User: The target is the toxin CcdB: MAVFSVHRIRQTAQRVVVLQYPGLDTGPALMVAPLYPAEAKLELEVVTPRVEIGGEAFLVATHLMAAVHRGDLGAAETSLAAYEYPIAKAINRLFFGI

The starting antibody Fv, numbered sequentially along each chain, is: VH: DVKLVESGGGLVKLGGSLKLSCAASGFTFSDSLMSWVRQTPEKRLELVATIGLDESETYHPDTMKGRFTISRDNAKNTLYLQMSSLKSEDTALYYCARLDENNPSIYDYWGQGTTLTVSS VL: DVVMTQTPLSLPVSLGDPASISCRSSQSVVDRFGLSQLHWYLQKPGQSPKLLIYKVDNRASGVPDKFSGSGSGTDFTLKISRVEAEDQGVYFCSQMLRLQATFGGGTKLEIK

Here is the predicted structure of the unmutated complex.
Amino acid sequence: MAVFSVHRIRQTAQRVVVLQYPGLDTGPALMVAPLYPAEAKLELEVVTPRVEIGGEAFLVATHLMAAVHRGDLGAAETSLAAYEYPIAKAINRLFFGI
Amino acid sequence: DVKLVESGGGLVKLGGSLKLSCAASGFTFSDSLMSWVRQTPEKRLELVATIGLDESETYHPDTMKGRFTISRDNAKNTLYLQMSSLKSEDTALYYCARLDENNPSIYDYWGQGTTLTVSS
Amino acid sequence: DVVMTQTPLSLPVSLGDPASISCRSSQSVVDRFGLSQLHWYLQKPGQSPKLLIYKVDNRASGVPDKFSGSGSGTDFTLKISRVEAEDQGVYFCSQMLRLQATFGGGTKLEIK
């Protein structure tokens, strides 16, 4: 689906955000990061940016990103495209130190 | 305030059928996954069934498979459990429980329960 | 099914003493993102269960800091630093990896 779309994983109901550019053909796998309610224990500077979903604060846990099977994702619930800049910054910090 | 009120329990003979209801209020029912969890006379807790945001995704443990059906009516804010072929081991207090919308591995609210007694 | 084994089943404790409850799972409760989906519920006498601790060591809202959780893999512990009368009840550990919750047998904590 579109990058930054939010889905639940069907078998766990865990919310994830798609971080993969849709123009790539990587077969059935899709890179996602989990979304957790904002908690001090999980928060990392830059790497876990804060977003709002339905008026609640969440962390985008980019350091916990994983590949999932496309068929494991439910319907898109919303989009975090408005947070493209902080998410991109998190990915750059995580992988490249910038 | 969140409220979950179970009803429909009672005394039923072996092999009988019964339908439980859970009236929900104080939250957006259609945004929460729901479960039926029972507490046996020995005080053990057992999952009976879980239902997703609509009826397209349900889970029943193997021991409950084929005998119990979870359903929901989002327009009426009501969760249901249809039970059939009841056995003595189904005697328990049946709770309606809400999975936390934002952390869906936990039950953040439980009703008071409704008692089912299965007699010979 | 993931079997949850609690010890002890009965825990008489003197007022003001610490208490410790063990929970062991039959297989890993770590999810695909590396988090252990291990939770603790307290059922006080005459009440429904209530969430106490989630994901090993996170206290639910309103839970005092005398409750702490720890553990990893398959072995987990709930500790109460000083037991008071209102802490009496049955403590349950639980896991939920795939919307398939299973519960420990419970630990009944009583003031002796």

Model: All structures here, and all verdicts on whether binding improves, worsens or holds, are computed rather than measured.

User: What happens with heavy L53I and light F33L?

Model: Predicted affinity falls sharply. In the starting design, light Phe33 in CDR-L1 nestles against a largely hydrophobic target patch: Ile9, Gln14, Val16, Val32, Pro34, Leu64 and Ala66. Heavy Leu53 in CDR-H2 only grazes target Arg8. The mutant cannot be placed reliably, so its contacts are unknown. Leucine may cover the patch less well than a flat ring, though either substitution could be responsible. The starting design remains the current lead.

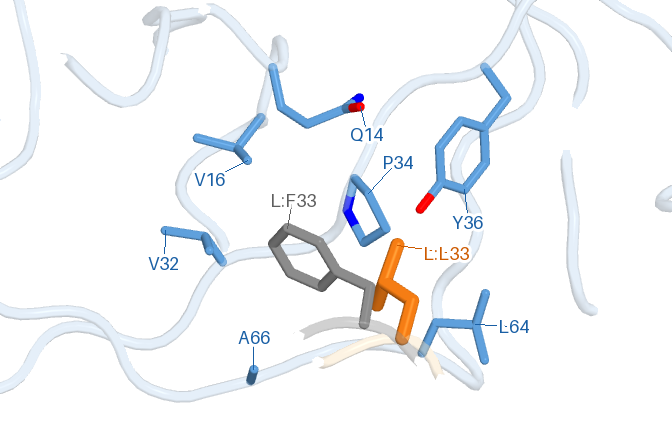
Light F33L overlaid on the earlier pose, with the old side chain gray, the new one orange, and target residues including Val16, Pro34 and Leu64 blue. The close-ups each come from a single predicted structure, whose polar contacts are dashed; the description keeps to bonds found in a majority of the models.

User: How about light R32F with light F33Y?

Model: This mutant badly underperforms in silico. Light Arg32 normally rests against target Val68, next to the Phe33 patch, and with both changed no trustworthy binding arrangement emerges. Tyrosine keeps the ring, but its hydroxyl may be hard to accommodate among nonpolar side chains.

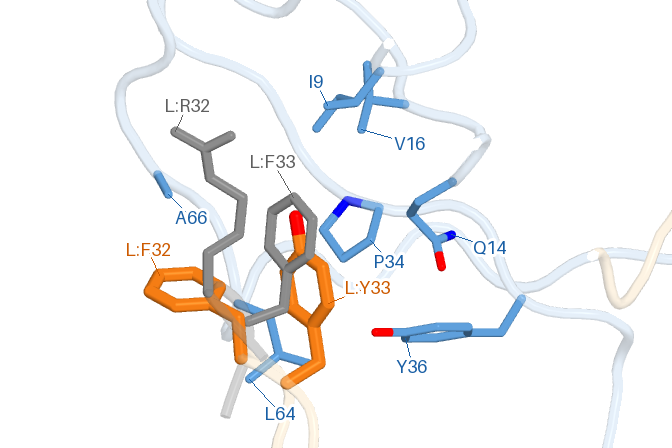
Light R32F and F33Y, with target Ile9, Val16, Pro34 and Leu64.

User: And light L35F with light L99E?

Model: The pair is predicted to weaken binding greatly. In CDR-L1, light Phe35 keeps leucine's contact with target Tyr36 and adds Leu42 and Leu64. In CDR-L3, light Glu99 gains a backbone hydrogen bond with target Gln11 but loses leucine's packing on Thr12. Light Asn58 also replaces Asp57 in hydrogen bonding to target Lys41. These contacts do not readily explain so large a drop.

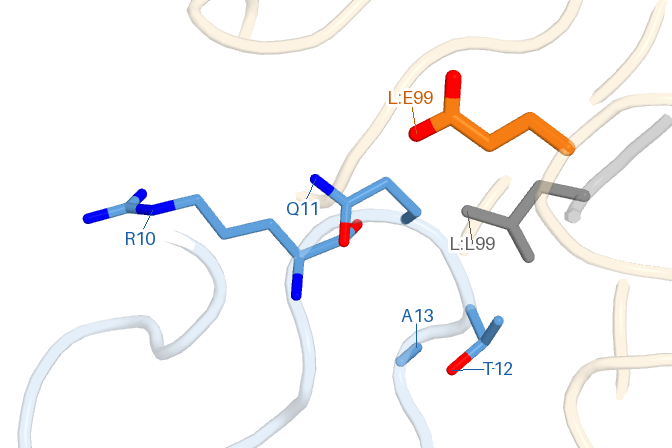
Light L99E beside target Arg10, Gln11, Thr12 and Ala13.

User: What do heavy P104S and light F33H do?

Model: They are predicted to be severely damaging. Heavy Pro104 in CDR-H3 lies against target Ala13 in the current lead, while the mutant's placement is too uncertain to interpret. Serine might loosen the loop, and histidine offers the hydrophobic patch a smaller, more polar ring.

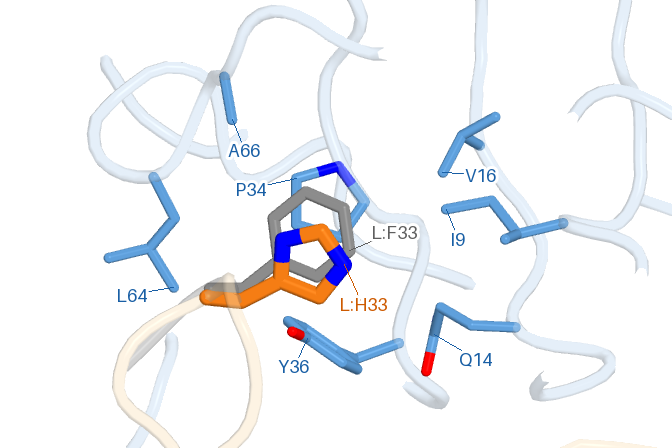
Light F33H superimposed on the earlier pose, near target Val16, Pro34 and Leu64.

User: What about heavy L33I with light F33Y?

Model: This is expected to hurt a great deal. Heavy Leu33 in CDR-H1 ordinarily touches target Ala13, and again no dependable complex emerges. Light Tyr33 has now fared poorly with different partners, which casts suspicion on it without isolating it.

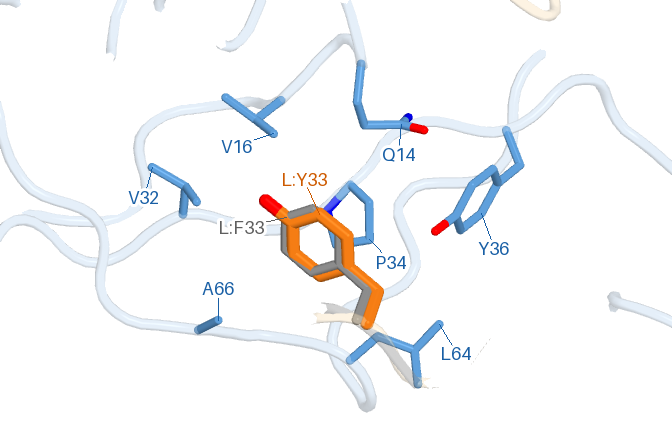
Light F33Y among target Val16, Val32, Pro34 and Leu64.

User: How do light L97M and light R98K fare?

Model: They are predicted to be tolerated, with no real gain, so the current lead stays. In CDR-L3, light Met97 loses leucine's faint contact with target Thr12, while light Lys98 brushes target Gln11 and Thr12 as arginine does. Conservative substitutions at the rim probably have little to disturb.

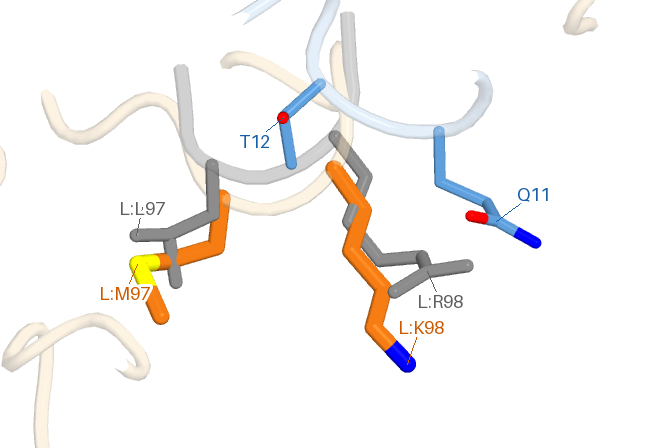
Light L97M and R98K near target Gln11 and Thr12.

User: What comes of heavy D31A with light F33D?

Model: Predicted affinity falls steeply. Light Asp33 hydrogen bonds to target Tyr36 and still meets Pro34 and Leu64, but gives up the rest of the patch, and light Arg32 leaves target Val68. Heavy Ala31 skims target Arg8, where aspartate has no stable contact. Putting a short, charged side chain on a nonpolar surface is the likelier cost.

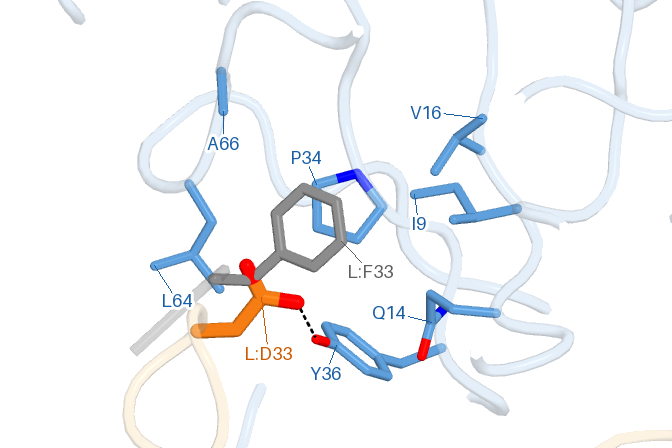
Light F33D with target Pro34, Tyr36 and Leu64.

User: And heavy D31Q with light R98Q?

Model: Predicted affinity is essentially unchanged, and neither is kept. Heavy residue 31 still has no lasting contact, and light Gln98, like arginine, only grazes target Gln11 and Thr12. Heavy Tyr59 gains a hydrogen bond to the target Arg10 backbone and light Leu35 reaches target Leu64, without evident benefit.

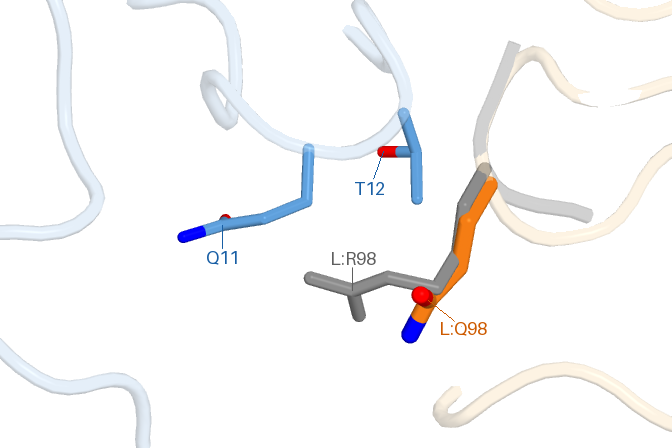
Light R98Q beside target Gln11 and Thr12.

User: What about light F33W with light N58G?

Model: This mutant underperforms in silico. Light Trp33 covers much of the patch and hydrogen bonds to the target Leu64 backbone, but loses target Val32 and Ala66. Light Gly58 in CDR-L2 drops a marginal contact with target Glu39. Light Arg32 also loses target Val68, and light Asp57 its hydrogen bond to target Lys41. The larger ring may fit less snugly and shift its neighbours.

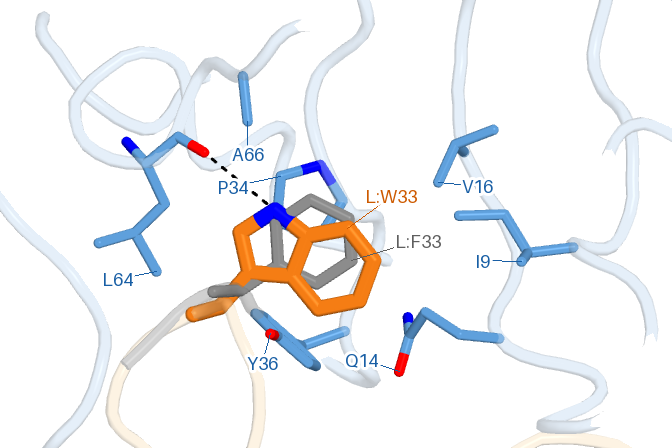
Light F33W against target Ile9, Val16, Pro34 and Leu64.

User: How does heavy E57N with heavy N102L compare?

Model: It performs about like the current lead in silico and is not adopted. Heavy Asn57 in CDR-H2 forfeits the salt bridge to target Arg10. Heavy Leu102 in CDR-H3 loses the hydrogen bond to target Arg15, but packs against Glu56 as well as Pro37 and Phe58. That packing, and a new backbone hydrogen bond between heavy Glu101 and target Arg15, may offset the losses.

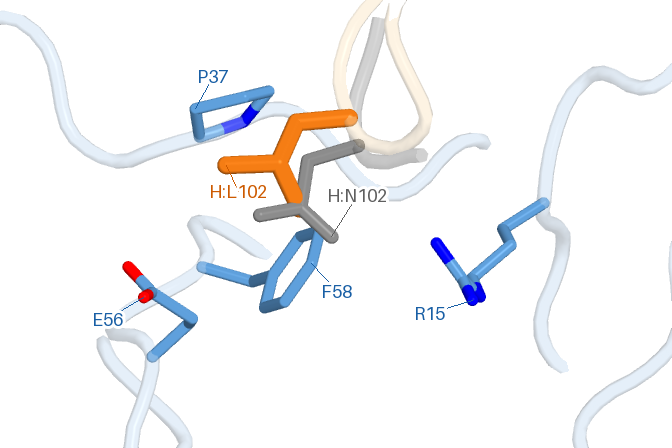
Heavy N102L with target Arg15, Pro37, Glu56 and Phe58.

User: What do heavy N102D and heavy N103Y do?

Model: They are predicted to strengthen binding, and this mutant becomes the current lead. Heavy Asp102 turns the hydrogen bond with target Arg15 into a salt bridge, though it sits near the like-charged target Glu56. Heavy Asn103 has no consistent partner, whereas Tyr103 lies against target Tyr36, Pro37 and Glu39 and hydrogen bonds to Glu39. Tyrosine's reach and polar tip plausibly suit this mixed surface.

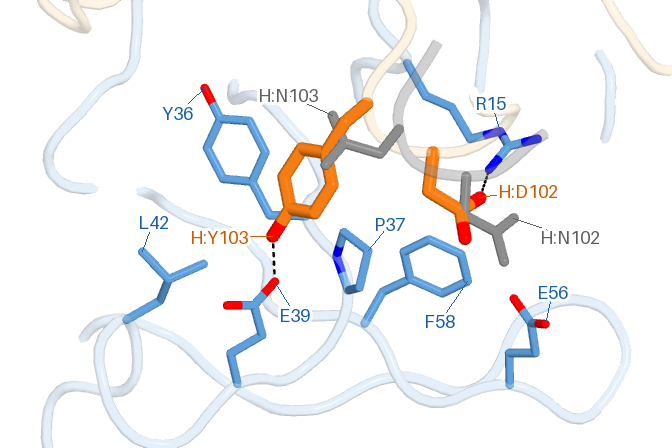
Heavy N102D and N103Y with target Arg15, Tyr36, Pro37 and Glu39.

User: And light R32V with light F33W?

Model: Predicted affinity falls far below that of the current lead. Light Val32 lacks arginine's contact with target Val68. Light Trp33 again bonds to the target Leu64 backbone, but misses target Ile9, Val32 and Ala66. The hydrogen bond seems a poor exchange for the lost packing.

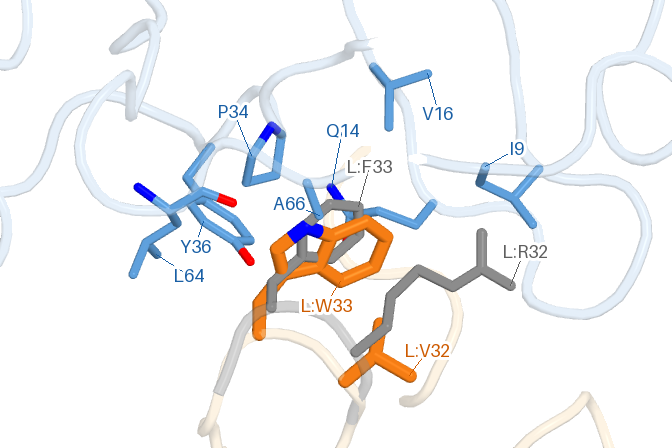
Light R32V and F33W near target Gln14, Val16, Pro34 and Leu64.

User: What happens with heavy Y103N and heavy D108E?

Model: The combination is expected to hurt. Restoring heavy Asn103 leaves just a glancing contact with target Pro37, and heavy Glu57 loses its packing on target Arg10. Heavy residue 108 has no stable target contact in either form, so losing tyrosine is the more probable cause.

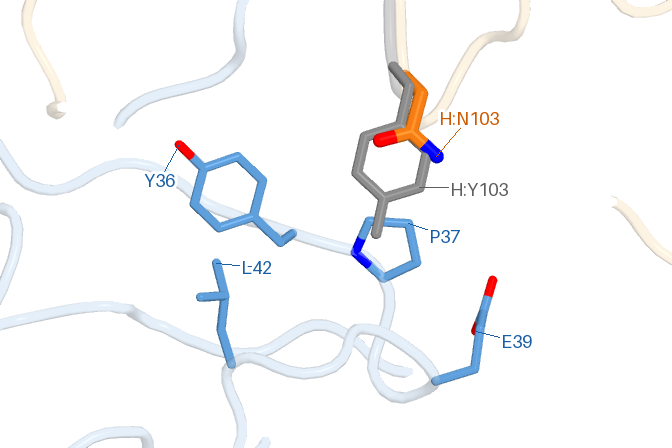
Heavy Y103N beside target Tyr36, Pro37 and Glu39.

User: How about light F33Y with light L99G?

Model: These are predicted to be highly damaging. Light Tyr33 retains only target Gln14, Pro34 and Ala66, consistent with a hydroxyl that keeps the ring from settling. Light Gly99 hardly reaches target Gln11 and Thr12, which leucine covers. Light Arg32 picks up target Ala66, but light Arg98 loses target Gln11. Both substitutions may contribute.

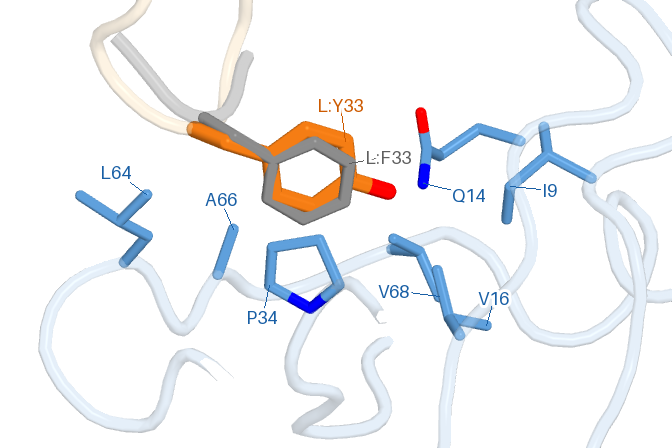
Light F33Y with target Gln14, Pro34 and Ala66.

User: What comes of heavy L53Q with heavy D102N?

Model: Predicted affinity holds about level, and the current lead stands. Heavy residue 53 still just skims target Arg8. Heavy Asn102 keeps its packing and exchanges the salt bridge for hydrogen bonds to target Arg15 and Glu56, probably relieving repulsion. This suggests the earlier gain owes more to heavy Tyr103 than to Asp102.

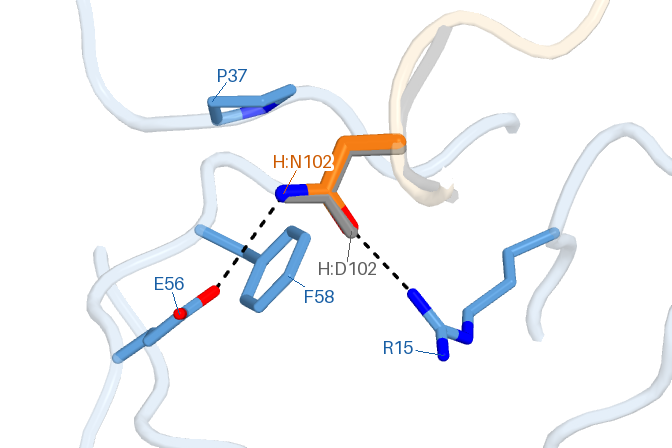
Heavy D102N among target Arg15, Pro37, Glu56 and Phe58.

User: And heavy Y103D with heavy P104F?

Model: The mutant underperforms by a wide margin in silico. Heavy Asp103 loses all of tyrosine's contacts and may be repelled by target Glu39. Heavy Phe104 reaches target Arg8 as well as Ala13, but heavy Glu101 loses its salt bridge to target Arg15, and heavy Asp102 leaves target Pro37. Removing proline may reshape the loop.

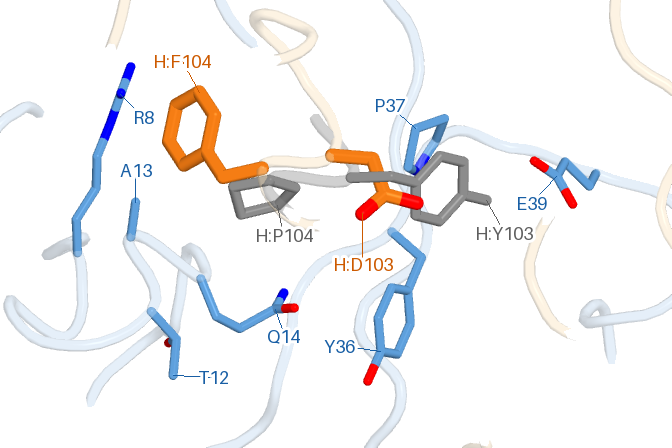
Heavy Y103D and P104F with target Arg8, Ala13, Tyr36 and Glu39.

User: How do heavy E101S and light R32I fare?

Model: Predicted affinity rises, and both join the current lead. Heavy Ser101 keeps the backbone hydrogen bond to target Arg8 but loses the salt bridge to Arg15. Light Ile32 trades packing on target Val68 for slight contacts with Ile9, Ala66 and Val68. The contacts do not explain the gain, and neither substitution can be credited alone.

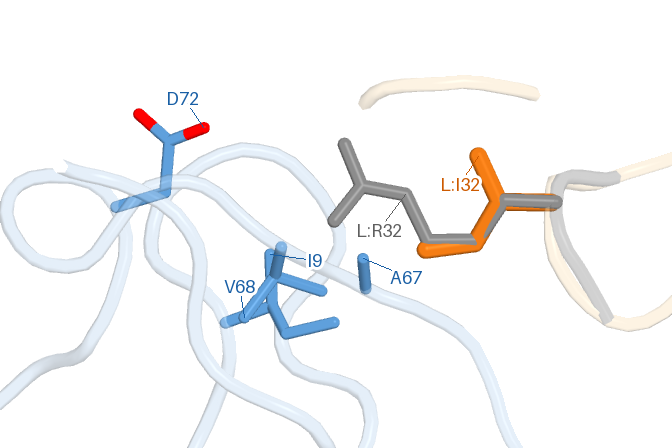
Light R32I near target Ile9, Ala67, Val68 and Asp72.

User: What about heavy L33Y with heavy G52N?

Model: This mutant outperforms the current lead in silico and replaces it. Heavy Tyr33 keeps leucine's contact with target Ala13 and extends to Arg8, while heavy residue 52 in CDR-H2 has no persistent contact before or after. An aromatic ring can lie favorably along arginine, although an indirect effect of heavy Asn52 is also possible.

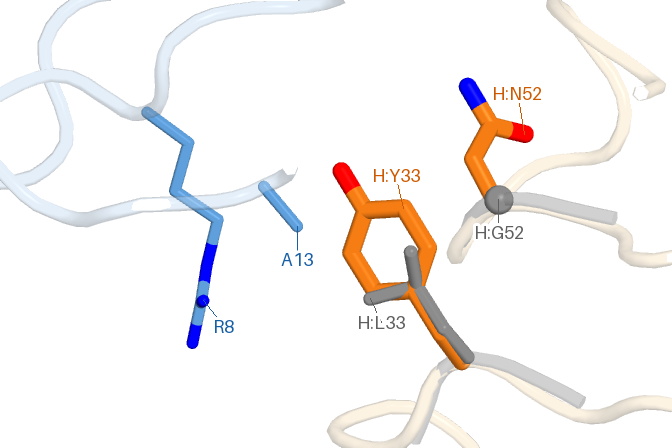
Heavy L33Y and G52N with target Arg8 and Ala13.

User: Which design is best overall, and what does this target want?

Model: The best carries heavy L33Y, G52N, E101S, N102D and N103Y plus light R32I. It far outperforms the start in silico, with a confidently modelled interface: VH: DVKLVESGGGLVKLGGSLKLSCAASGFTFSDSYMSWVRQTPEKRLELVATINLDESETYHPDTMKGRFTISRDNAKNTLYLQMSSLKSEDTALYYCARLDSDYPSIYDYWGQGTTLTVSS VL: DVVMTQTPLSLPVSLGDPASISCRSSQSVVDIFGLSQLHWYLQKPGQSPKLLIYKVDNRASGVPDKFSGSGSGTDFTLKISRVEAEDQGVYFCSQMLRLQATFGGGTKLEIK

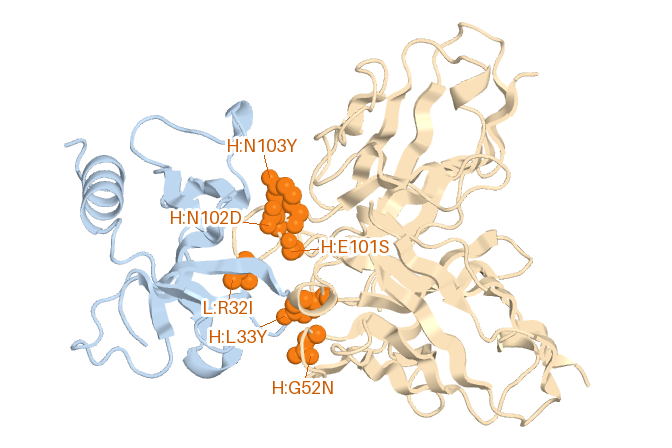
The final complex, with the target pale blue, the binder pale orange and side chains that differ from the start as orange spheres.

Above all, the predictions favor phenylalanine at light 33, on the hydrophobic patch around target Val16, Pro34 and Leu64. Every mutant with a smaller, larger or more polar residue there does worse, though each carries another substitution too. They also favor tyrosine at heavy 103, packing on target Tyr36 and Pro37 and bonding to Glu39, and heavy Tyr33 against target Arg8 and Ala13, in company with heavy Asn52.

Heavy 102 can meet target Arg15 with aspartate or asparagine. Around these positions, heavy Glu57 and Tyr59 engage target Arg10, heavy Ser101 bonds to target Arg8, and light Tyr54 and Asn58 bond to target Glu39 and Lys41. Individual salt bridges appear less important than close packing, and rim positions such as heavy 31 and light 98 accept some variation.

The predictions argue against replacing light Phe33 or shortening heavy Tyr103. More tentatively, they favor keeping the nonpolar light Leu35, light Leu99 and heavy Pro104, whose paired substitutions are all expected to hurt badly.